Q: What is the target?

A: It is a DNA methyltransferase from Pseudomonadota, or possibly one domain of it.

Q: The target sequence is: MTAGYSQETLARAKSLRHALTDQEKKLWGALRDRRLGGFKFRKQQPIGPFIADFVCQDQRLIVEIDGSQHAESQTDTARDAFLNDKGYRVLRVWNNEVTGNLSGVLTAILAALSDPHPPIASQWAPPSP

The starting design, an 81-residue minibinder, is: GEEEREREEARIRKELKRRMNEIYYRAQQETISAEEVIEAIRRLLRVLRRFPSLEIILVNMLDFLEDLLPEVRRLERRRRQ

Co-folded model of the target and the binder:
Amino acid sequence: MTAGYSQETLARAKSLRHALTDQEKKLWGALRDRRLGGFKFRKQQPIGPFIADFVCQDQRLIVEIDGSQHAESQTDTARDAFLNDKGYRVLRVWNNEVTGNLSGVLTAILAALSDPHPPIASQWAPPSP
Amino acid sequence: GEEEREREEARIRKELKRRMNEIYYRAQQETISAEEVIEAIRRLLRVLRRFPSLEIILVNMLDFLEDLLPEVRRLERRRRQ
Repeated sequence: MTAGYSQETLARAKSLRHALTDQEKKLWGALRDRRLGGFKFRKQQPIGPFIADFVCQDQRLIVEIDGSQHAESQTDTARDAFLNDKGYRVLRVWNNEVTGNLSGVLTAILAALSDPHPPIASQWAPPSP
Repeated sequence: GEEEREREEARIRKELKRRMNEIYYRAQQETISAEEVIEAIRRLLRVLRRFPSLEIILVNMLDFLEDLLPEVRRLERRRRQ
């Protein structure tokens, strides 16, 4: 269904860069231009009614930066089921890990990209000390 | 200034993402009302007026809500029987 907005307006909006949080900018700096393992990521991609922070389309992997240590599990479960039905899987990483442990986050993303049988959704955290 | 506007836009974007997750969930649980869907549409249109740079995101959300509304109205009519 057409949304009732002109094609020119949509083209103009696409030409404008979406604002990113500091953590989104940091992670994007590591993902862009195939910098992580040669995989192509796109940022802020609409999928149905949802906006994915980062998507590797070839591997159907969505990476989300979560701003809370508490998962909002019921709404996340419903969203993840929708995305899984479209062929995507979701890896969530915490804001503070992007800020303070980017190498760990990137390692987790690479592992998810290489997993032949990934879970439909997961929340990454570093191993307990 | 421009930096402040960018931070507000990012904050609004994150809020909208969370709100849409909740709407989708409540639609699946059949616990959302037609008035709530209409109010969500109105809010998205107000955000679009303030932040045209979010139009692509908002159009996808509006498309979903426009498709959802008749389904919610149908469910509400059945519950009133």

What is the site like?

A: It spans target loops around His18 and Pro49, strand residues including Phe50 and Ile51, and helical residues such as Glu24, Ala78 and Phe82. All structures and binding changes here are computed, not measured.

Q: Each variant mutates the best binder so far, the reference. Initially that is the starting design, which has no reliable pose and so no assignable contacts. Does binding get worse or better with Tyr24His, in helix 1?

A: Worse, most likely. The pose stays uncertain, so contacts cannot say why.

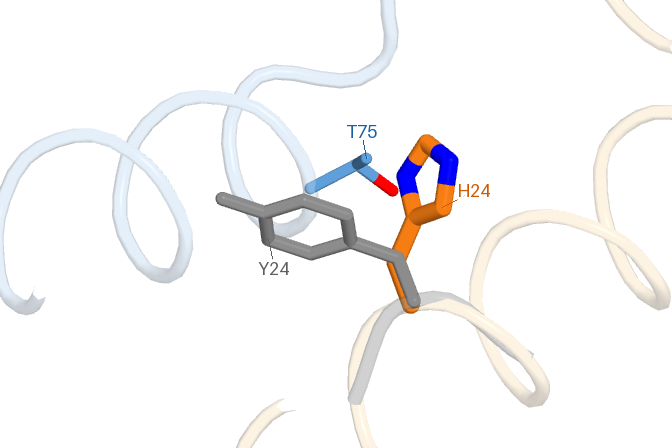
Tyr24His near target Thr75, with the old binder laid onto the new pose, the old side chain gray, the new one orange and target residues blue. Each close-up shows one of several predicted models, with close polar atoms joined by dashes; the text counts only contacts that most of the models share.

Q: Is Lys17Leu, also in helix 1, an improvement over the reference?

A: No, it is a predicted step backward. A positive charge is gone, but without a settled pose its role is unclear.

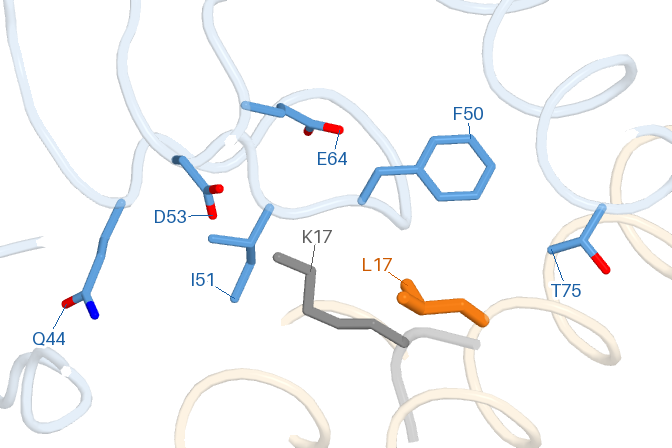
Lys17Leu with target residues including Ile51, Asp53 and Glu64.

Q: Do Glu55His, Leu62Tyr and Asp63Met, together in helix 3, raise, lower or preserve binding?

A: They lower it in the model. No dependable pose emerges, and their effects cannot be separated.

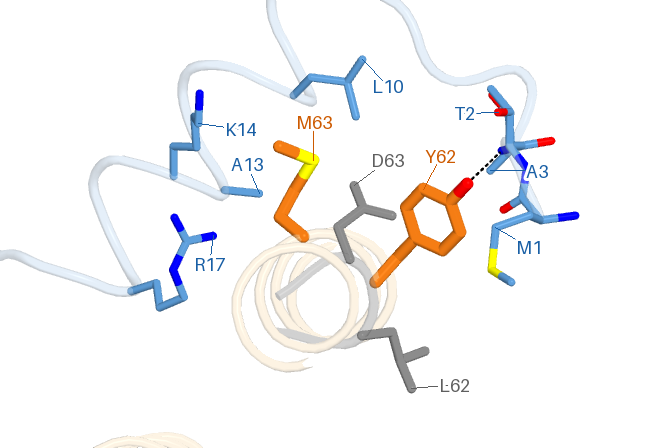
Leu62Tyr and Asp63Met near target Leu10, Ala13, Lys14 and Arg17, with the old binder laid onto the new pose.

Q: How does Arg13Tyr, in helix 1, stack up against the reference?

A: Behind it, by prediction, with the placement too uncertain to suggest a cause.

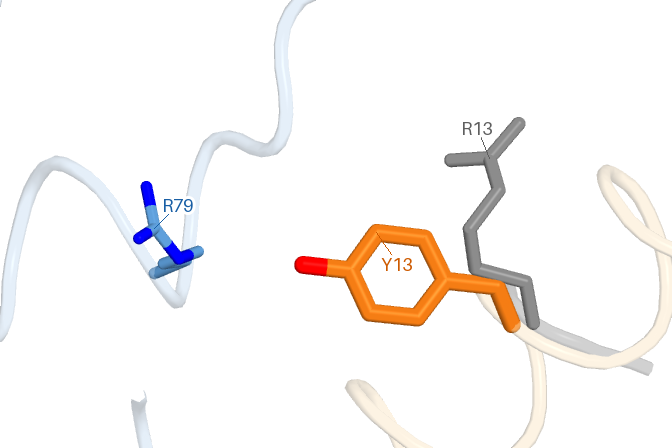
Arg13Tyr near target Arg79, with the old binder laid onto the new pose.

Q: What happens to binding with Leu54Lys, in a binder loop?

A: It likely goes down. A hydrophobic side chain becomes charged, but there is no trustworthy interface to interpret.

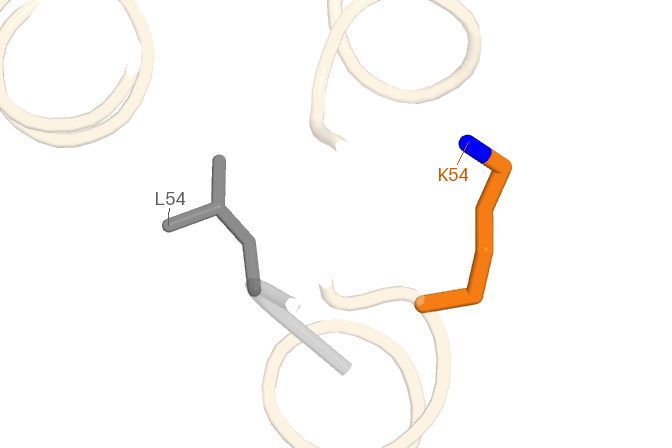
Leu54Lys, with the old binder laid onto the new pose and no target residue close enough to draw.

Q: Rate Tyr25Met, in helix 1: helps, hurts or neutral?

A: It hurts predicted binding. The pose is again unresolved, and the starting design remains the reference.

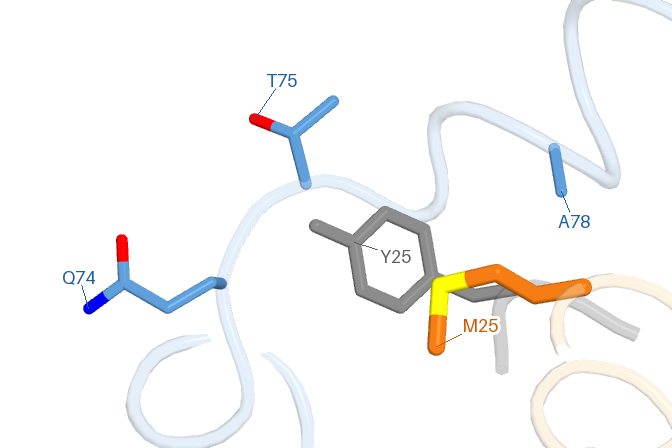
Tyr25Met with target Gln74, Thr75 and Ala78.

Q: Does binding get worse or better with Ala10Ile, in helix 1?

A: Far better, most likely, and this becomes the reference. The binder now has a defined pose, with Ile10 against target Ala19, Leu20 and Thr21. The larger, branched hydrophobic side chain probably anchors the helix on a patch that alanine cannot cover.

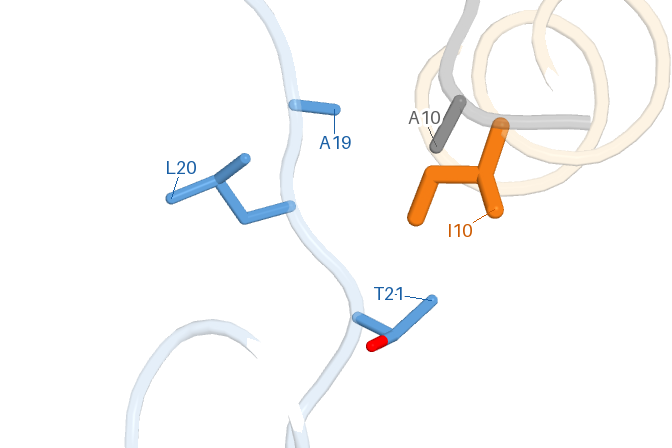
Ala10Ile with target Ala19, Leu20 and Thr21.

Q: Ile56, in binder helix 3, rests against target Ala13. Is Ile56Glu an improvement?

A: No, the model shows a large step backward. Glu56 lies against target Pro46 instead, and binder Glu9, Ser53 and Leu54 lose their packing with target His18. A charge may be poorly suited to these nonpolar neighbours.

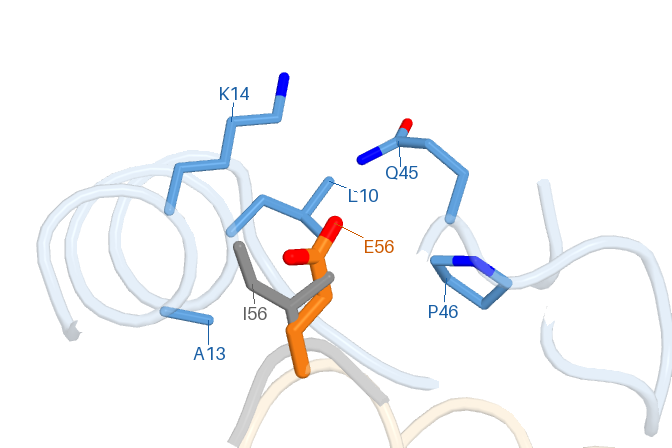
Ile56Glu with target residues including Ala13 and Pro46.

Q: Binder Tyr25 hydrogen-bonds to target Gln74 and lies against it, Thr75 and Ala78. Binder Ile56 meets target Ala13, while Glu66, in binder helix 3, has no lasting contact. Does combining Tyr25Thr, Ile56Gln and Glu66Trp raise, lower or preserve binding?

A: It sharply lowers predicted binding, and the pose becomes uncertain. Losing the tyrosine's ring and reach could contribute, as could a polar residue at 56, but neither is isolated here.

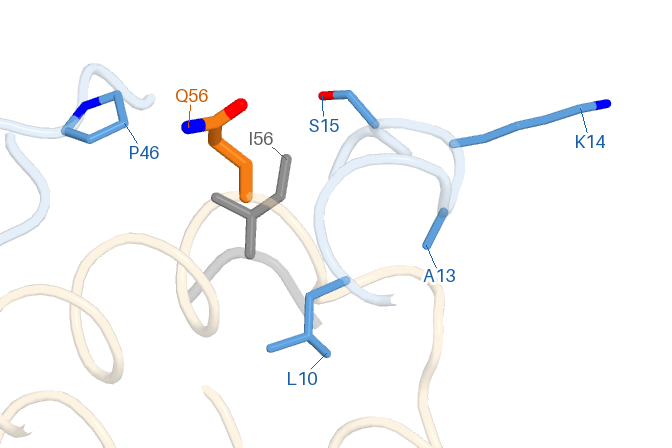
Ile56Gln with target residues including Ala13, Lys14 and Pro46.

Q: Glu6, in binder helix 1, touches target Ala19. How does Glu6Asp stack up against the reference?

A: Ahead of it in the prediction, so it is carried forward. Asp6 keeps that contact, while binder Arg13 gains packing with target Gln44 and binder Met61 with target Ile51. The shorter acid may let the binder settle more snugly.

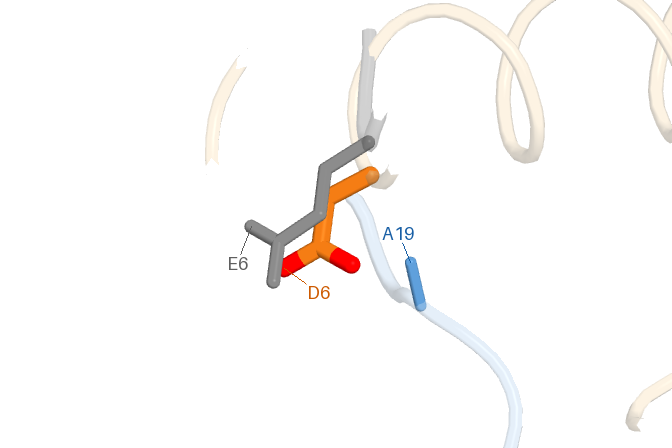
Glu6Asp with target Ala19.

Q: In binder helix 1, Lys14 grazes target Thr21 and Glu24, and binder Glu22 grazes target Thr75. In binder helix 3, Asn60 meets target Pro46 and hydrogen-bonds to the target's Gly48 backbone. What happens to binding with Lys14Glu, Glu22Lys and Asn60Val?

A: It likely drops steeply, and no reliable pose remains. Glu14 might repel target Glu24, and valine's side chain cannot hydrogen-bond, but the blame cannot be apportioned.

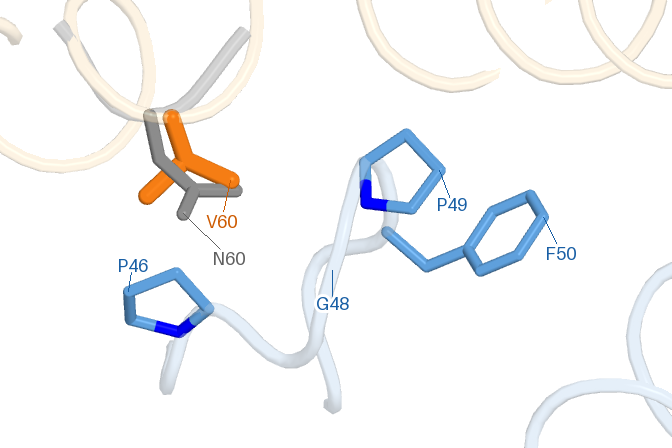
Asn60Val laid onto the earlier design's pose, with target Pro46, Gly48, Pro49 and Phe50.

Q: Binder Ile56 now only brushes target Pro46. Rate Ile56Glu on this reference: helps, hurts or neutral?

A: It hurts badly in the model, leaving the pose unresolved. So faint a contact hardly explains that, and the cost may lie in introducing the charge.

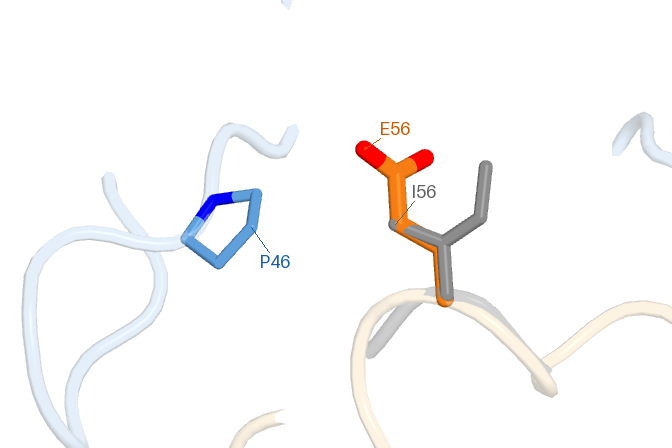
Ile56Glu laid onto the earlier design's pose, with target Pro46.

Q: Glu9, in binder helix 1, lies against target His18 and hydrogen-bonds to the target's Ala19 backbone. Does binding get worse or better with Glu9Arg?

A: Much worse, most likely. Arg9 only skims target Ala19, and binder Leu54 leaves target His18, although binder Ile56 regains target Ala13. The lost hydrogen bond and a positive charge near target Arg17 are plausible causes.

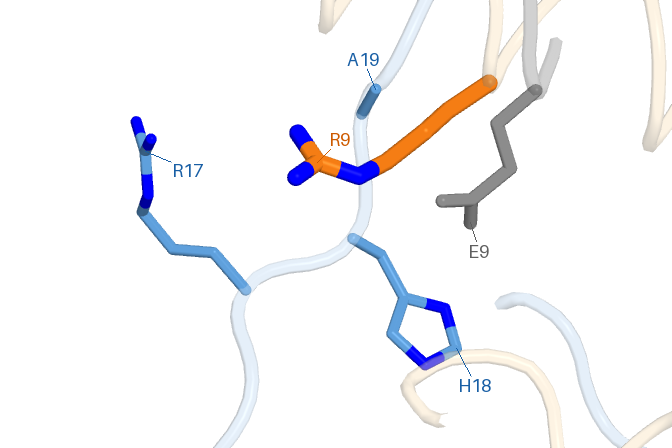
Glu9Arg with target Arg17, His18 and Ala19.

Q: Binder Ile10 covers target Ala19 through Thr21. In binder helix 3, Ile57 meets target Ile51, and Glu66 has no steady partner. Is Ile10Ala with Ile57Tyr and Glu66Arg an improvement?

A: No, it is a computed step backward. Tyr57 hydrogen-bonds to target His18 and the Gln44 backbone, and packs against both, plus target Pro46 and Ile51. Binder Asn21 gains target Arg79, and Arg66 stays unengaged. However, Ala10 reaches only target Ala19, binder Glu9 loses its hydrogen bond, and both it and binder Leu54 leave target His18. These losses may outweigh the gains, though the tyrosine's own effect is unknown.

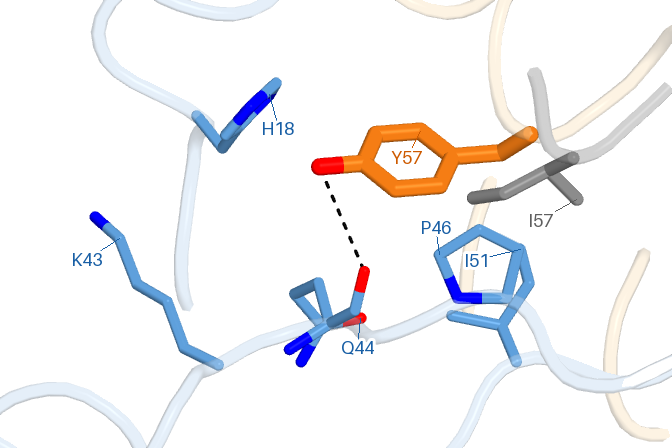
Ile57Tyr with target residues including His18, Gln44, Pro46 and Ile51.

Q: Binder Asn60 touches target Pro46 and hydrogen-bonds to the target's Gly48 backbone. Does Asn60Ser raise, lower or preserve binding?

A: It roughly preserves predicted binding, so the reference keeps asparagine. Ser60 makes both contacts, while binder Glu9 shifts its packing from target His18 to Ala19. Either small polar side chain seems able to serve here.

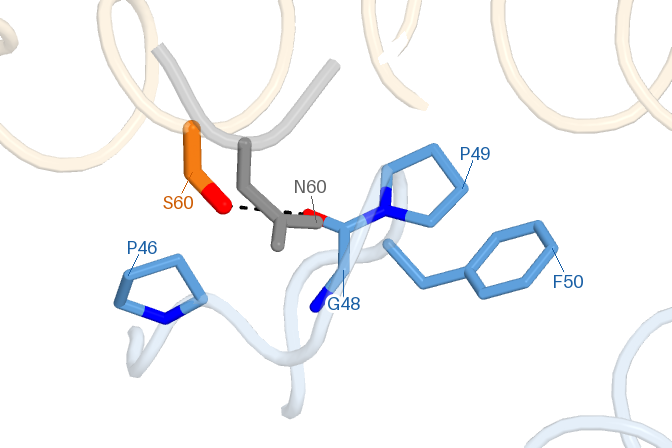
Asn60Ser with target Pro46, Gly48, Pro49 and Phe50.

Q: Binder Tyr24 now sits against target Phe50, Ala78 and Phe82. How does Tyr24His stack up against this reference?

A: Far behind it, by prediction, with no dependable pose. The smaller, more polar histidine probably fits this hydrophobic, aromatic patch poorly.

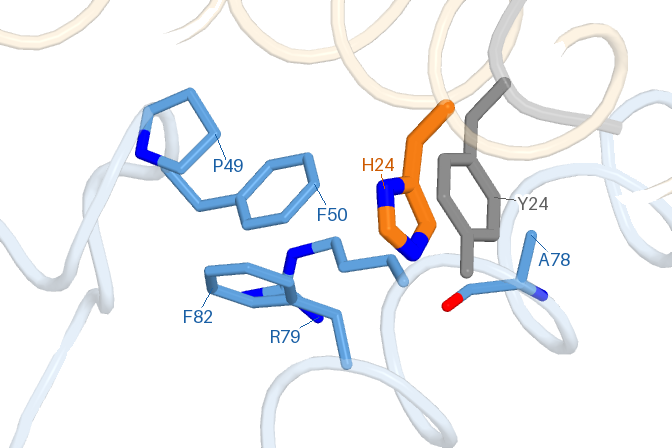
Tyr24His with target residues including Phe50, Ala78 and Phe82.

Q: Asn21, in binder helix 1, touches target Phe50. In binder helix 3, Phe64 touches target Pro49, and Glu66 has no lasting contact. What happens to binding with Asn21Pro, Phe64Tyr and Glu66Arg?

A: It likely goes up, and all three are kept. Pro21 meets target Phe50 and Arg79, Tyr64 stays on target Pro49, and Arg66 has no steady partner. Binder Met20 gains target Pro49, binder Glu9 packs against target Ala19, and binder Glu55 forms a salt bridge with target Arg12. Meanwhile, binder Glu9 and Leu54 leave target His18, and binder Asn60 loses its hydrogen bond. Proline often bends a helix and might adjust the fit, but no single mutation can take the credit.

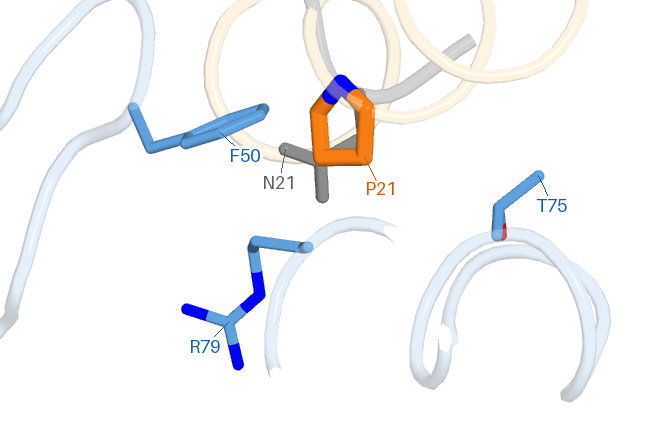
Asn21Pro with target Phe50, Thr75 and Arg79.

Q: Which design is best overall?

A: The one carrying Glu6Asp, Ala10Ile, Asn21Pro, Phe64Tyr and Glu66Arg. It has a confidently modelled interface and is predicted to bind far better than the start. Its sequence is: GEEERDREEIRIRKELKRRMPEIYYRAQQETISAEEVIEAIRRLLRVLRRFPSLEIILVNMLDYLRDLLPEVRRLERRRRQ

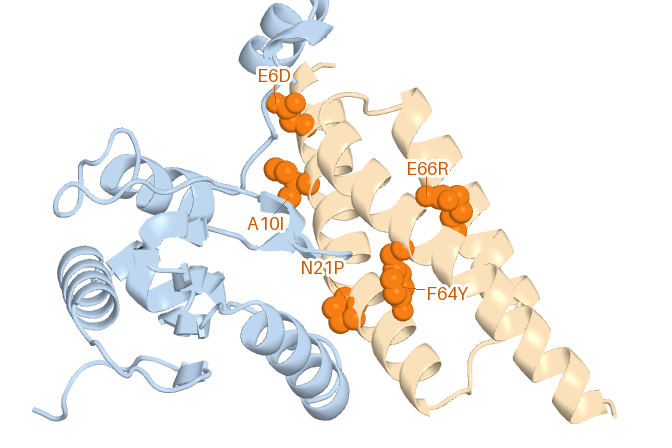
The final complex, with the target pale blue, the binder pale orange and side chains that differ from the start as orange spheres.

Q: What does this target want from a binder?

A: The predictions favor a branched hydrophobic residue at binder position 10, against target Ala19 through Thr21, with a short acid at binder position 6 and glutamate at 9. They also favor tyrosines at 24, on the target's Phe50 and Phe82 patch, and 25, beside target Gln74. Between these anchors, positive side chains meet acids: binder Arg13 and Lys14 pair with target Glu24, and binder Lys17 with target Asp53 and Glu64.

Binder Met20, Pro21, Ile57, Met61 and Tyr64 supply nonpolar surface over target Pro49 through Ile51, and binder position 60 accepts asparagine or serine. The predictions argue against glutamate at 56, arginine at 9, histidine at 24, and giving up the isoleucine at 10, even alongside new contacts elsewhere.